# Minibinder mutations against an archaeal SWIM-type domain protein

The target is a SWIM-type domain-containing protein from a Nitrososphaerota archaeon.

Target sequence: MMDSREELASHFTHYSKYGNKFPKAIEAVLSGSVKKHTFSPSGRVVLTVVGRDGEEFIDPERPFCSCDNFFFKVLGGGAELCYHLLSYKIASESKRLDTVAFSDEEYASVLSAISRDVLTNMREQRR

Starting binder: MSELDRIILRLKQMWEKSIEEGINDPALLIAYMKGLGYKEFYKNDPKKIEEIKRNLRKTIKILKR

Backbone model:
């Protein structure tokens, strides 16, 4: 029986041009790691992708990702996108975003928790 | 506790205070704080500092469009 990995990969073959980021992005989508945090009544949205070392913050429309790869490789010209942003593209287009609803009173605490993960994931980049 | 661990702790404290003061653009705040962290981590590496400054300017331009 064809599993969801093969189905997603075949549907999104145009993203295979991103090399090793493509299977990483597929796995993030399948594991429910692409998170959409919604806040009511304001309608604010916070998007994250859970990695092995914690969550990263994304804003795909800008585009922006908080990860080291985005900052040093994407902005530095060595890559077109990070796997976090690719995983959002696939999750959004396949309707596999993991959506969690909050009240606006919870916004500060949720964003604070996300930011702790982002700051903890900061690393000295190796040459 | 290493010096890098102390830097990370200070940035988390500054971040928490900024959240308490009511942030309207979390991407911009996160980008700024990470840029400060990178500058501090590499403060004795002038070549890396120039890369960080360049990339931070690119990030800010993207986020303020």
């Amino acid at each position: 029986m064809m599993d969801s990995r093969e189905e997603l990969a075949s549907h999104f073959t145009h993203y295979s041009k991103y090399g090793n980021k493509f299977p990483k992005a597929i796995e993030a989508v399948l594991s429910g790691s692409v998170k959409k945090h919604t806040f009511s009544p304001s309608g604010r949205v916070v998007l994250t992708v859970v990695g092995r070392d914690g969550e990263e913050f994304i804003d795909p429309e800008r585009p922006f990702c908080s990860c080291d790869n985005f900052f040093f490789k994407v902005l530095g010209g060595g890559a077109e996108l990070c796997y976090h942003l690719l995983s959002y593209k696939i999750a959004s287009e396949s309707k596999r975003l993991d959506t969690v609803a909050f009240s606006d009173e919870e916004y500060a605490s949720v964003l604070s928790a996300i930011s702790r993960d982002v700051l903890t994931n900061m690393r000295e980049q190796r040459r | 506790m290493s010096e890098l661990d102390r830097i990370i702790l200070r940035l988390k404290q500054m971040w928490e205070k900024s959240i308490e003061e009511g942030i309207n653009d979390p991407a911009l705040l996160i980008a700024y704080m990470k840029g400060l962290g990178y500058k501090e981590f590499y403060k004795n590496d002038p070549k890396k500092i120039e890369e960080i400054k360049r990339n931070l300017r690119k990030t800010i331009k993207i986020l303020k469009r």

All structures and binding changes here are computational predictions, not experimental observations.

1. The first candidate combines p.Asn55His and p.Ile62Lys in the binder's third helix. Asn55 hydrogen-bonds to the backbone of the target's Phe71 and rests against Phe71 and Leu75, while Ile62 lies on the target's Arg62 and Pro63. Relative to the starting design, the pair makes a poorer predicted binder. His55 touches the target's Phe71 and Phe72 but lacks the hydrogen bond, and Lys62 only grazes the old partners. Either the missing bond or a positive charge beside an arginine could be responsible.

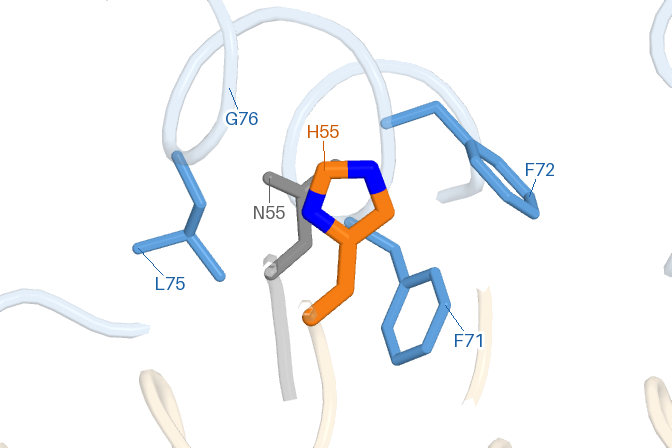
Binder p.Asn55His near target Phe71, Phe72, Leu75 and Gly76, with the old side chain gray, the new one orange and target residues blue. The close-ups each come from a single predicted structure, whose polar contacts are dashed; a bond that most other predictions lack is treated as absent in the text.

2. Next, p.Glu16Tyr replaces a first-helix glutamate that forms a salt bridge with the target's Arg116. This charged-to-aromatic mutation is predicted to leave binding about as it is. Tyr16 touches the target's Ala108, and binder Asn24 gains a hydrogen bond to target Tyr107. The salt bridge seems replaceable, perhaps because these contacts compensate. The starting design remains the best so far.

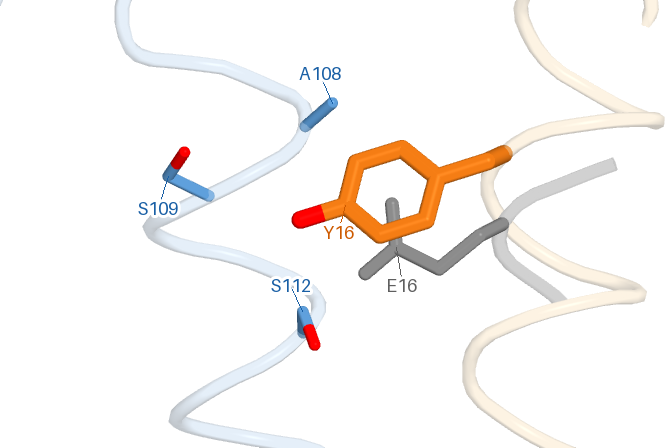
Binder p.Glu16Tyr near target Ala108, Ser109 and Ser112, with the old binder laid onto the new pose.

3. This candidate pairs p.Glu51Ser with p.Ile62Phe. In the third helix, Glu51 leans on the target's Phe72, and Ile62 on its Arg62 and Pro63. Modeling suggests that the binder loses affinity. Ser51 has no lasting contact, Phe62 keeps both partners, and binder Asn55 and Lys58 leave the target's Leu75, which Thr59 now touches. The helix may sit less well, though the two mutations cannot be separated.

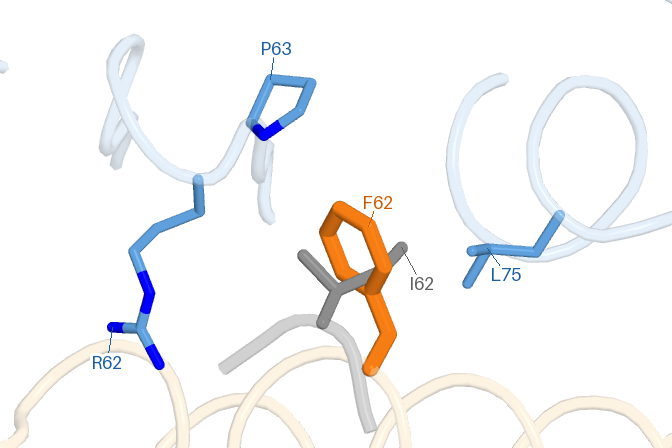
Binder p.Ile62Phe beside target Arg62, Pro63 and Leu75.

4. Here p.Glu16Val comes with p.Ile23Leu. Glu16 pairs with the target's Arg116, whereas Ile23, in the binder's first loop, has no consistent target contact. With these mutations, affinity will probably fall sharply. No reliable bound arrangement emerges, so contacts cannot explain the result. Tyrosine gave up the same salt bridge at no apparent cost, which leaves valine's poor fit in helices, or an altered loop, as plausible causes.

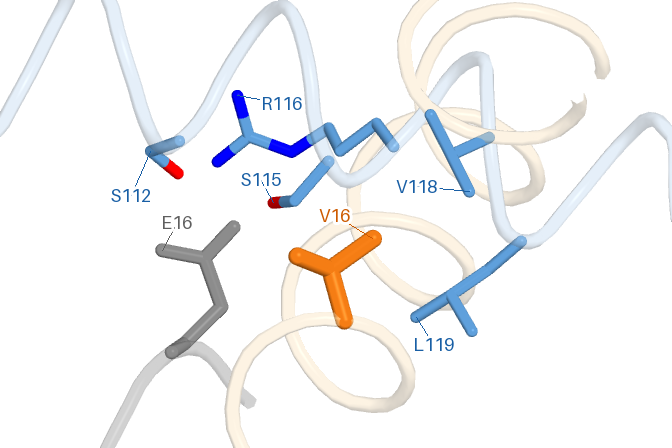
Binder p.Glu16Val laid onto the earlier design's pose, near target Ser112, Ser115, Arg116, Val118 and Leu119.

5. Both p.Ile30Phe and p.Phe41Val fall in the second helix, where Ile30 sits against the target's Phe57 and Phe64, and Phe41 against its Met122. Compared with the best design so far, the result is a roughly equivalent binder in the prediction. Phe30 keeps both aromatic partners and also reaches the target's Ile114, Ser115 and Val118, while Val41 just brushes Met122. A gain at one site may offset a loss at the other. Neither mutation is kept.

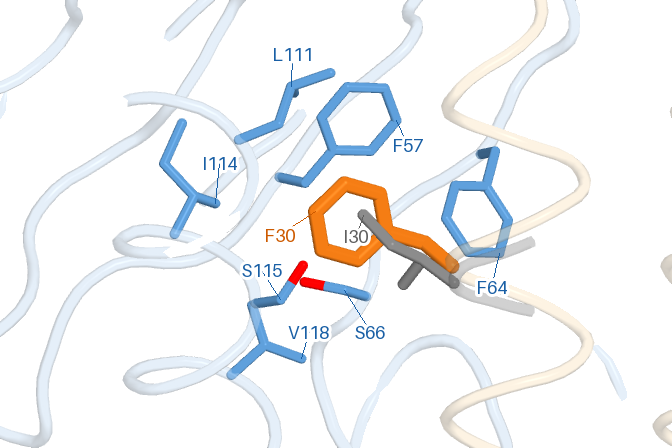
Binder p.Ile30Phe among target Phe57, Phe64, Ser66, Leu111, Ile114, Ser115 and Val118.

6. The single mutation p.Glu51Asn changes the third-helix residue that leans on the target's Phe72. This acid-to-amide swap strengthens predicted binding and is carried forward. Asn51 itself has no persistent target contact, but in the first helix Leu4 now meets the target's Arg123, and Leu8's position, occupied by isoleucine, joins Leu11 against its Met122. Removing a charge beside an aromatic patch may help. Serine also removed it in candidate 3, alongside another mutation and without a gain, so the explanation is tentative.

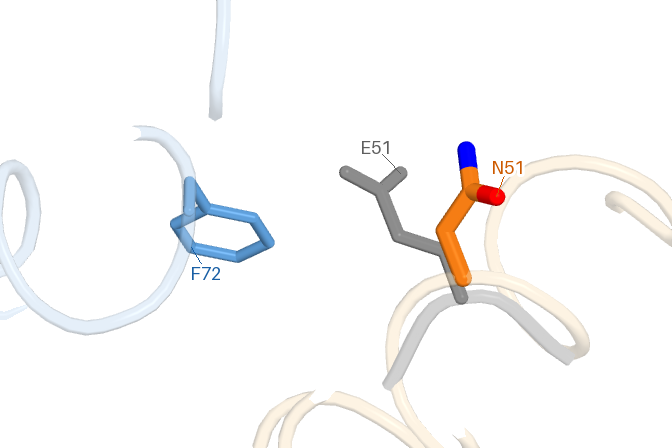
Binder p.Glu51Asn near target Phe72.

7. Now p.Asp25Ser and p.Leu63Ile are added to the Asn51 design. Asp25, in the first loop, forms a salt bridge with the target's Arg62. Leu63, late in the third helix, makes a backbone hydrogen bond to that arginine and touches both it and Phe64. Modeling indicates a loss of affinity. Ser25 makes no regular contact, and Ile63 keeps the backbone bond and Phe64 but no longer rests against Arg62. Both mutations loosen the hold on one arginine, which is the likely cost.

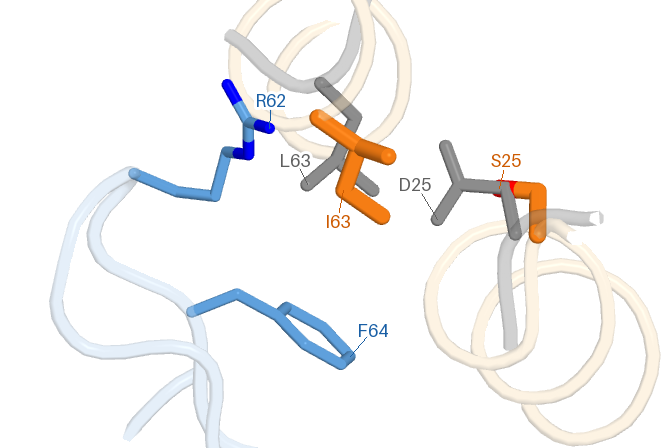
Binder p.Leu63Ile and p.Asp25Ser with target Arg62 and Phe64.

8. The mutation p.Phe41Leu trims a second-helix side chain that, in the best design so far, lies against the target's Glu124. With this change, affinity will probably decrease. Leu41 touches the target's Met122 and Arg126 instead, while binder Ile8 and Leu11 lose Met122 and Lys12 loses Arg116. In this background, the smaller residue may favor a seating that serves the first helix less well.

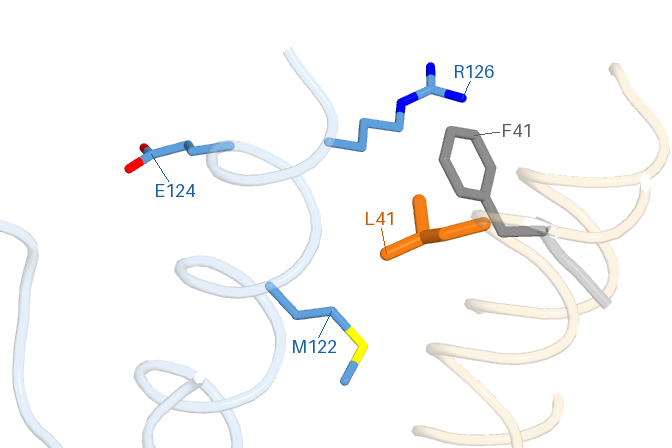
Binder p.Phe41Leu near target Met122, Glu124 and Arg126.

9. This candidate carries p.Glu16Val and p.Lys34Pro. Glu16 hydrogen-bonds to the target's Ser112 and pairs with its Arg116. Lys34, midway along the second helix, bonds to the backbone of the target's Ser66, forms a salt bridge with Asp68 and touches Met122. Relative to the best design so far, the pair gives a far poorer predicted binder. It docks differently, with Val16 on the target's Leu119 and Pro34 on its Phe64. Proline removes lysine's polar links and probably distorts the helix, but Val16 also appeared in candidate 4 and may share the blame.

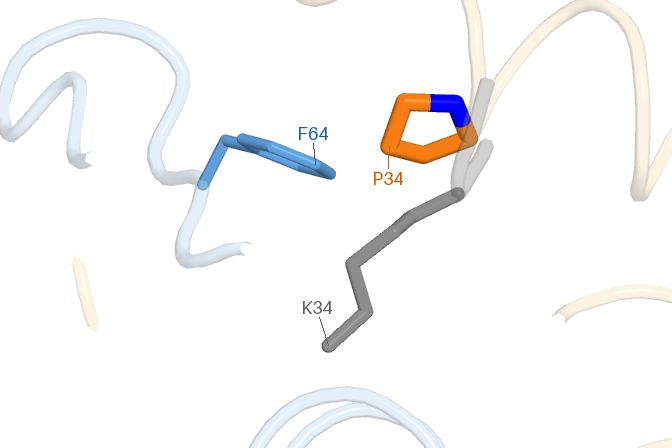
Binder p.Lys34Pro near target Phe64, with the old binder laid onto the new pose.

10. Near the start of the first helix, p.Leu4Pro replaces a leucine that touches the target's Arg123. This proline substitution is expected to weaken binding. Pro4 has no stable target contact, binder Leu11 leaves the target's Met122, and Tyr38 loses a hydrogen bond to the backbone of Arg123. A changed helix start may unsettle this edge of the interface.

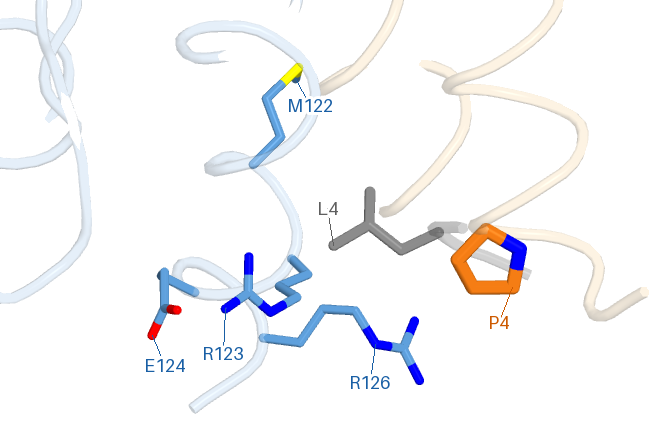
Binder p.Leu4Pro near target Met122, Arg123, Glu124 and Arg126.

11. Next come p.Phe41Tyr and p.Asn55Lys. Phe41 rests on the target's Glu124, while Asn55 bonds to the backbone of its Phe71 and touches Leu75. Modeling points to a large loss of affinity. Tyr41 contacts the target's Arg123 and Glu124, bonding to the latter's backbone. Lys55 lies along the target's Phe71 and Phe72 and bonds to the backbone of Phe72. As with His55, the Phe71 bond and the Leu75 contact are gone, suggesting that asparagine suits this spot, although neither replacement is tested alone.

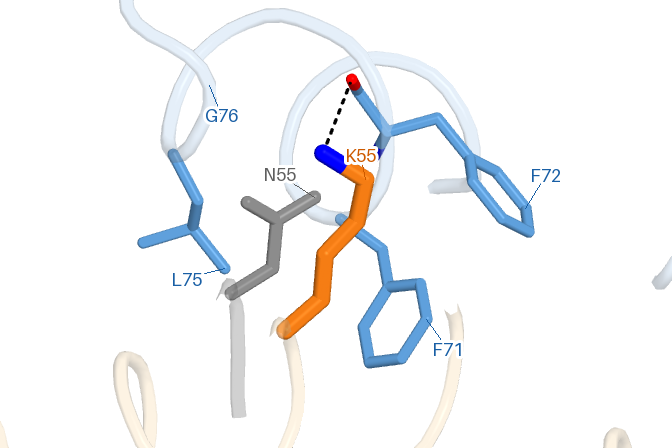
Binder p.Asn55Lys beside target Phe71, Phe72, Leu75 and Gly76.

12. Two second-helix mutations, p.Met33Gln and p.Phe41Leu, go in together. Met33 only skims the target's Leu119, and Phe41 touches its Glu124. With both in place, affinity will probably increase, and the pair is carried forward. Gln33 hydrogen-bonds to the target's Ser115 and rests on Leu119, while Leu41 meets its Arg126. The binder shifts, bringing Asn24 to the target's Tyr107 and Leu29 to its Leu111, as Leu4 and Ile8 lose contacts. Since Leu41 alone was unfavorable, the gain probably comes from glutamine's amide reaching the serine, or from the combination.

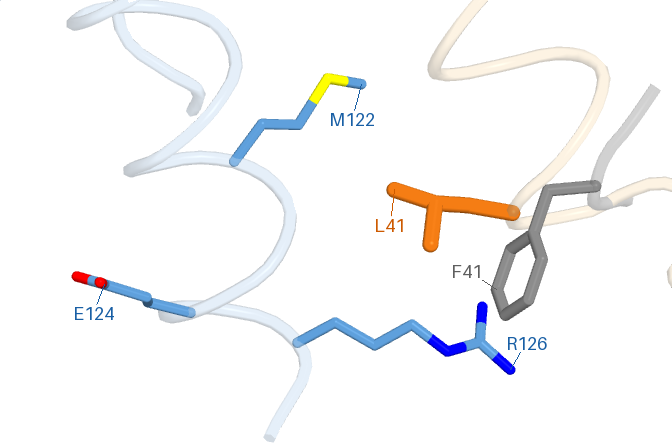
Binder p.Phe41Leu with target Met122, Glu124 and Arg126.

13. In the first loop, p.Asn24Asp changes a residue that touches the target's Tyr107 and bonds to it through the backbone. Against the best design so far, it gives a comparable predicted binder and is not kept. Asp24 loses the packing contact but retains the hydrogen bond. A backbone interaction depends little on the side chain, which may explain the tolerance.

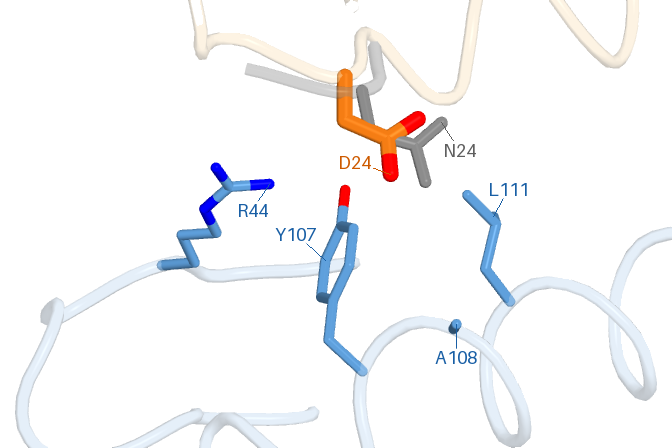
Binder p.Asn24Asp near target Arg44, Tyr107, Ala108 and Leu111.

14. Here p.Leu41Phe is paired with p.Leu63Ile. Leu41 touches the target's Arg126, and Leu63 its Arg62 and Phe64. These hydrophobic swaps leave predicted binding essentially unchanged, and neither is adopted. Phe41 spreads across the target's Met122, Arg123 and Arg126, while Ile63 keeps only Arg62. Unless the effects cancel, this hints that Gln33 drove the gain in candidate 12 and that Ser25 drove the loss in candidate 7.

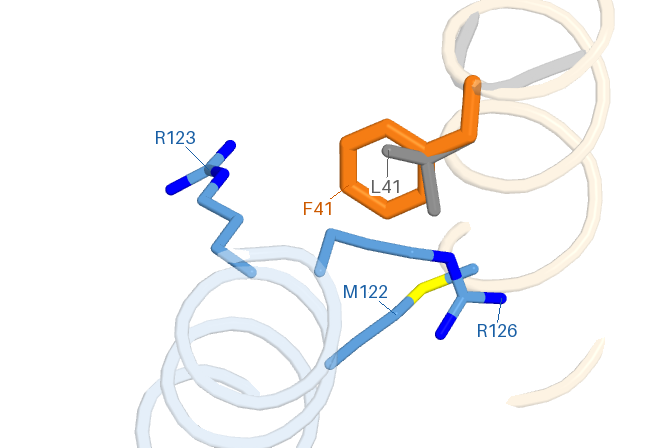
Binder p.Leu41Phe against target Met122, Arg123 and Arg126.

15. At the binder's C-terminal end, p.Ile62Tyr accompanies p.Arg65Glu. Ile62 lies against the target's Arg62, which the terminal Arg65 hardly reaches. Modeling suggests that affinity is retained, and the best design so far stands. Tyr62 contacts the target's Leu75 instead, and Glu65 finds no steady partner despite its opposite charge to the arginine. The terminus is probably too loosely placed to support a salt bridge.

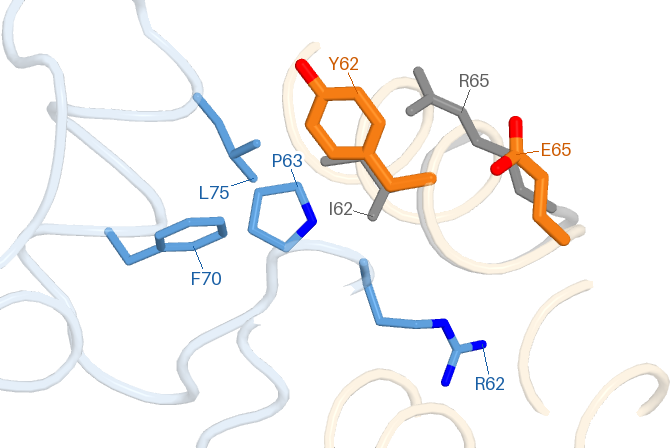
Binder p.Ile62Tyr and p.Arg65Glu near target Arg62, Pro63, Phe70 and Leu75.

16. The mutation p.Tyr38Phe removes a hydroxyl from the second helix. Tyr38 hydrogen-bonds to the target's Asp68 and nestles against its Phe71, Phe72 and Met122. After this change, affinity will probably stay put, so tyrosine remains. Phe38 loses the hydrogen bond but keeps all the hydrophobic partners, implying that the ring does most of the work.

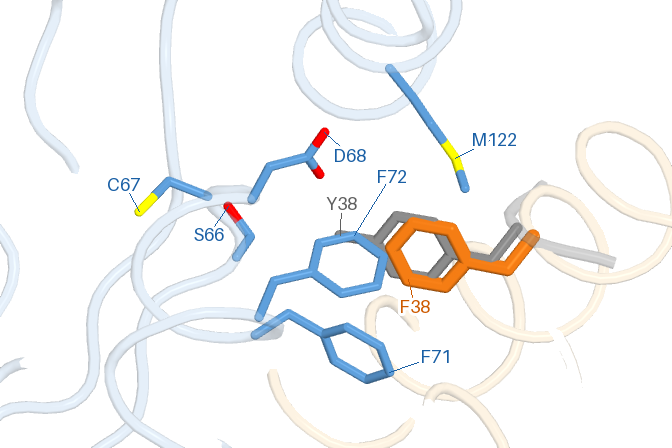
Binder p.Tyr38Phe among target Ser66, Cys67, Asp68, Phe71, Phe72 and Met122.

17. This candidate combines p.Ala31Pro and p.Gln33Leu in the second helix. Ala31 touches the target's Phe64, while Gln33 bonds to its Ser115 and rests on Leu119. Relative to the best design so far, they make a much poorer predicted binder. Pro31 still meets Phe64, but Leu33 cannot bond to the serine and scarcely reaches Leu119. The binder shifts, with Asn24, Asp25 and Pro26 losing contacts to the target's Tyr107, Arg62 and Phe57, respectively. A proline-strained helix and the missing amide could both contribute.

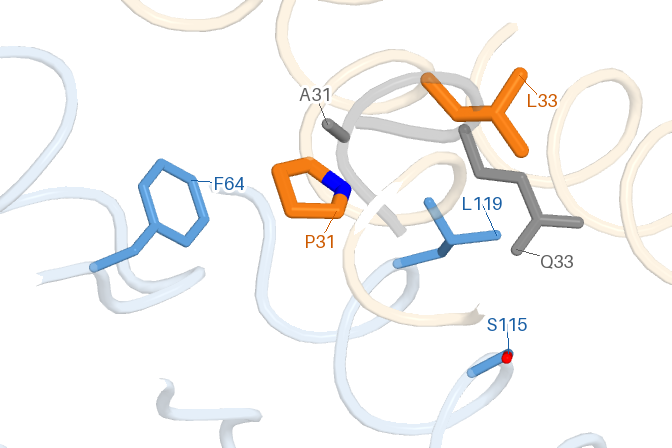
Binder p.Gln33Leu and p.Ala31Pro with target Phe64, Ser115 and Leu119.

18. In the first loop, p.Gly22Asp replaces a glycine that is only marginally in contact with the target's Arg44. Adding this acid leaves predicted binding much as it is, and the mutation is not kept. Asp22 makes both a salt bridge and a backbone hydrogen bond to Arg44. An exposed ion pair competes with water, and giving up glycine may strain the loop, so the net benefit could be negligible.

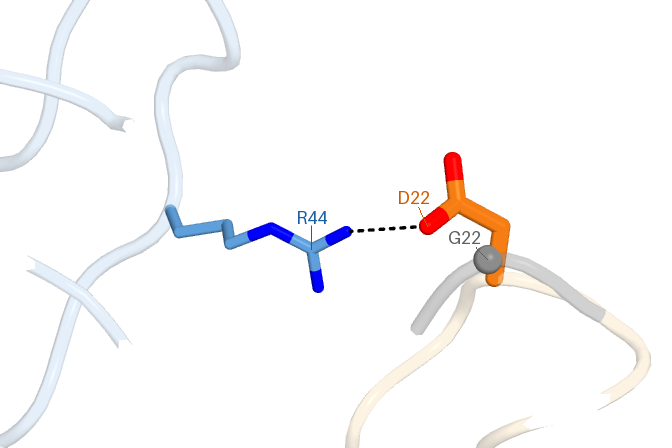
Binder p.Gly22Asp beside target Arg44.

The best design overall is candidate 12, carrying p.Met33Gln, p.Phe41Leu and p.Glu51Asn. It is predicted to bind far better than the starting design, with a confidently modeled interface.

Final binder: MSELDRIILRLKQMWEKSIEEGINDPALLIAYQKGLGYKELYKNDPKKIENIKRNLRKTIKILKR

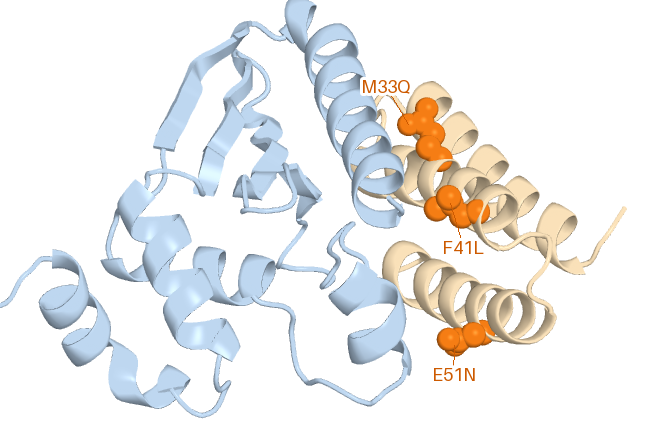
The whole final complex, with the target pale blue, the binder pale orange and side chains that differ from the start as orange spheres.

The predictions favor a binder whose second and third helices cover the target's hydrophobic patches. Binder Pro26, Ala27, Leu29, Ile30 and Ala31 supply nonpolar surface for the target's Phe57, Phe64 and Leu111. Position 38 offers an aromatic ring to the target's Phe71, Phe72 and Met122, with the hydroxyl optional, while binder Ile52 and Leu56 add to the cover on Phe71.

Around these patches, the favored polar residues are Gln33 for the target's Ser115, Lys34 for its Asp68 and Ser66 backbone, Asn55 for its Phe71 backbone, and Asp25 for its Arg62. The evidence for each comes from paired mutations, so it is suggestive. At binder position 51, neutral asparagine is preferred to glutamate, and with Gln33 present, position 41 appears to accept leucine or phenylalanine.

The predictions argue against new prolines in the helices, valine at binder position 16, and histidine or lysine at 55, though only Pro4 is tested alone. Extra acids at binder positions 22 and 24 bring no predicted gain, even when one forms a new salt bridge.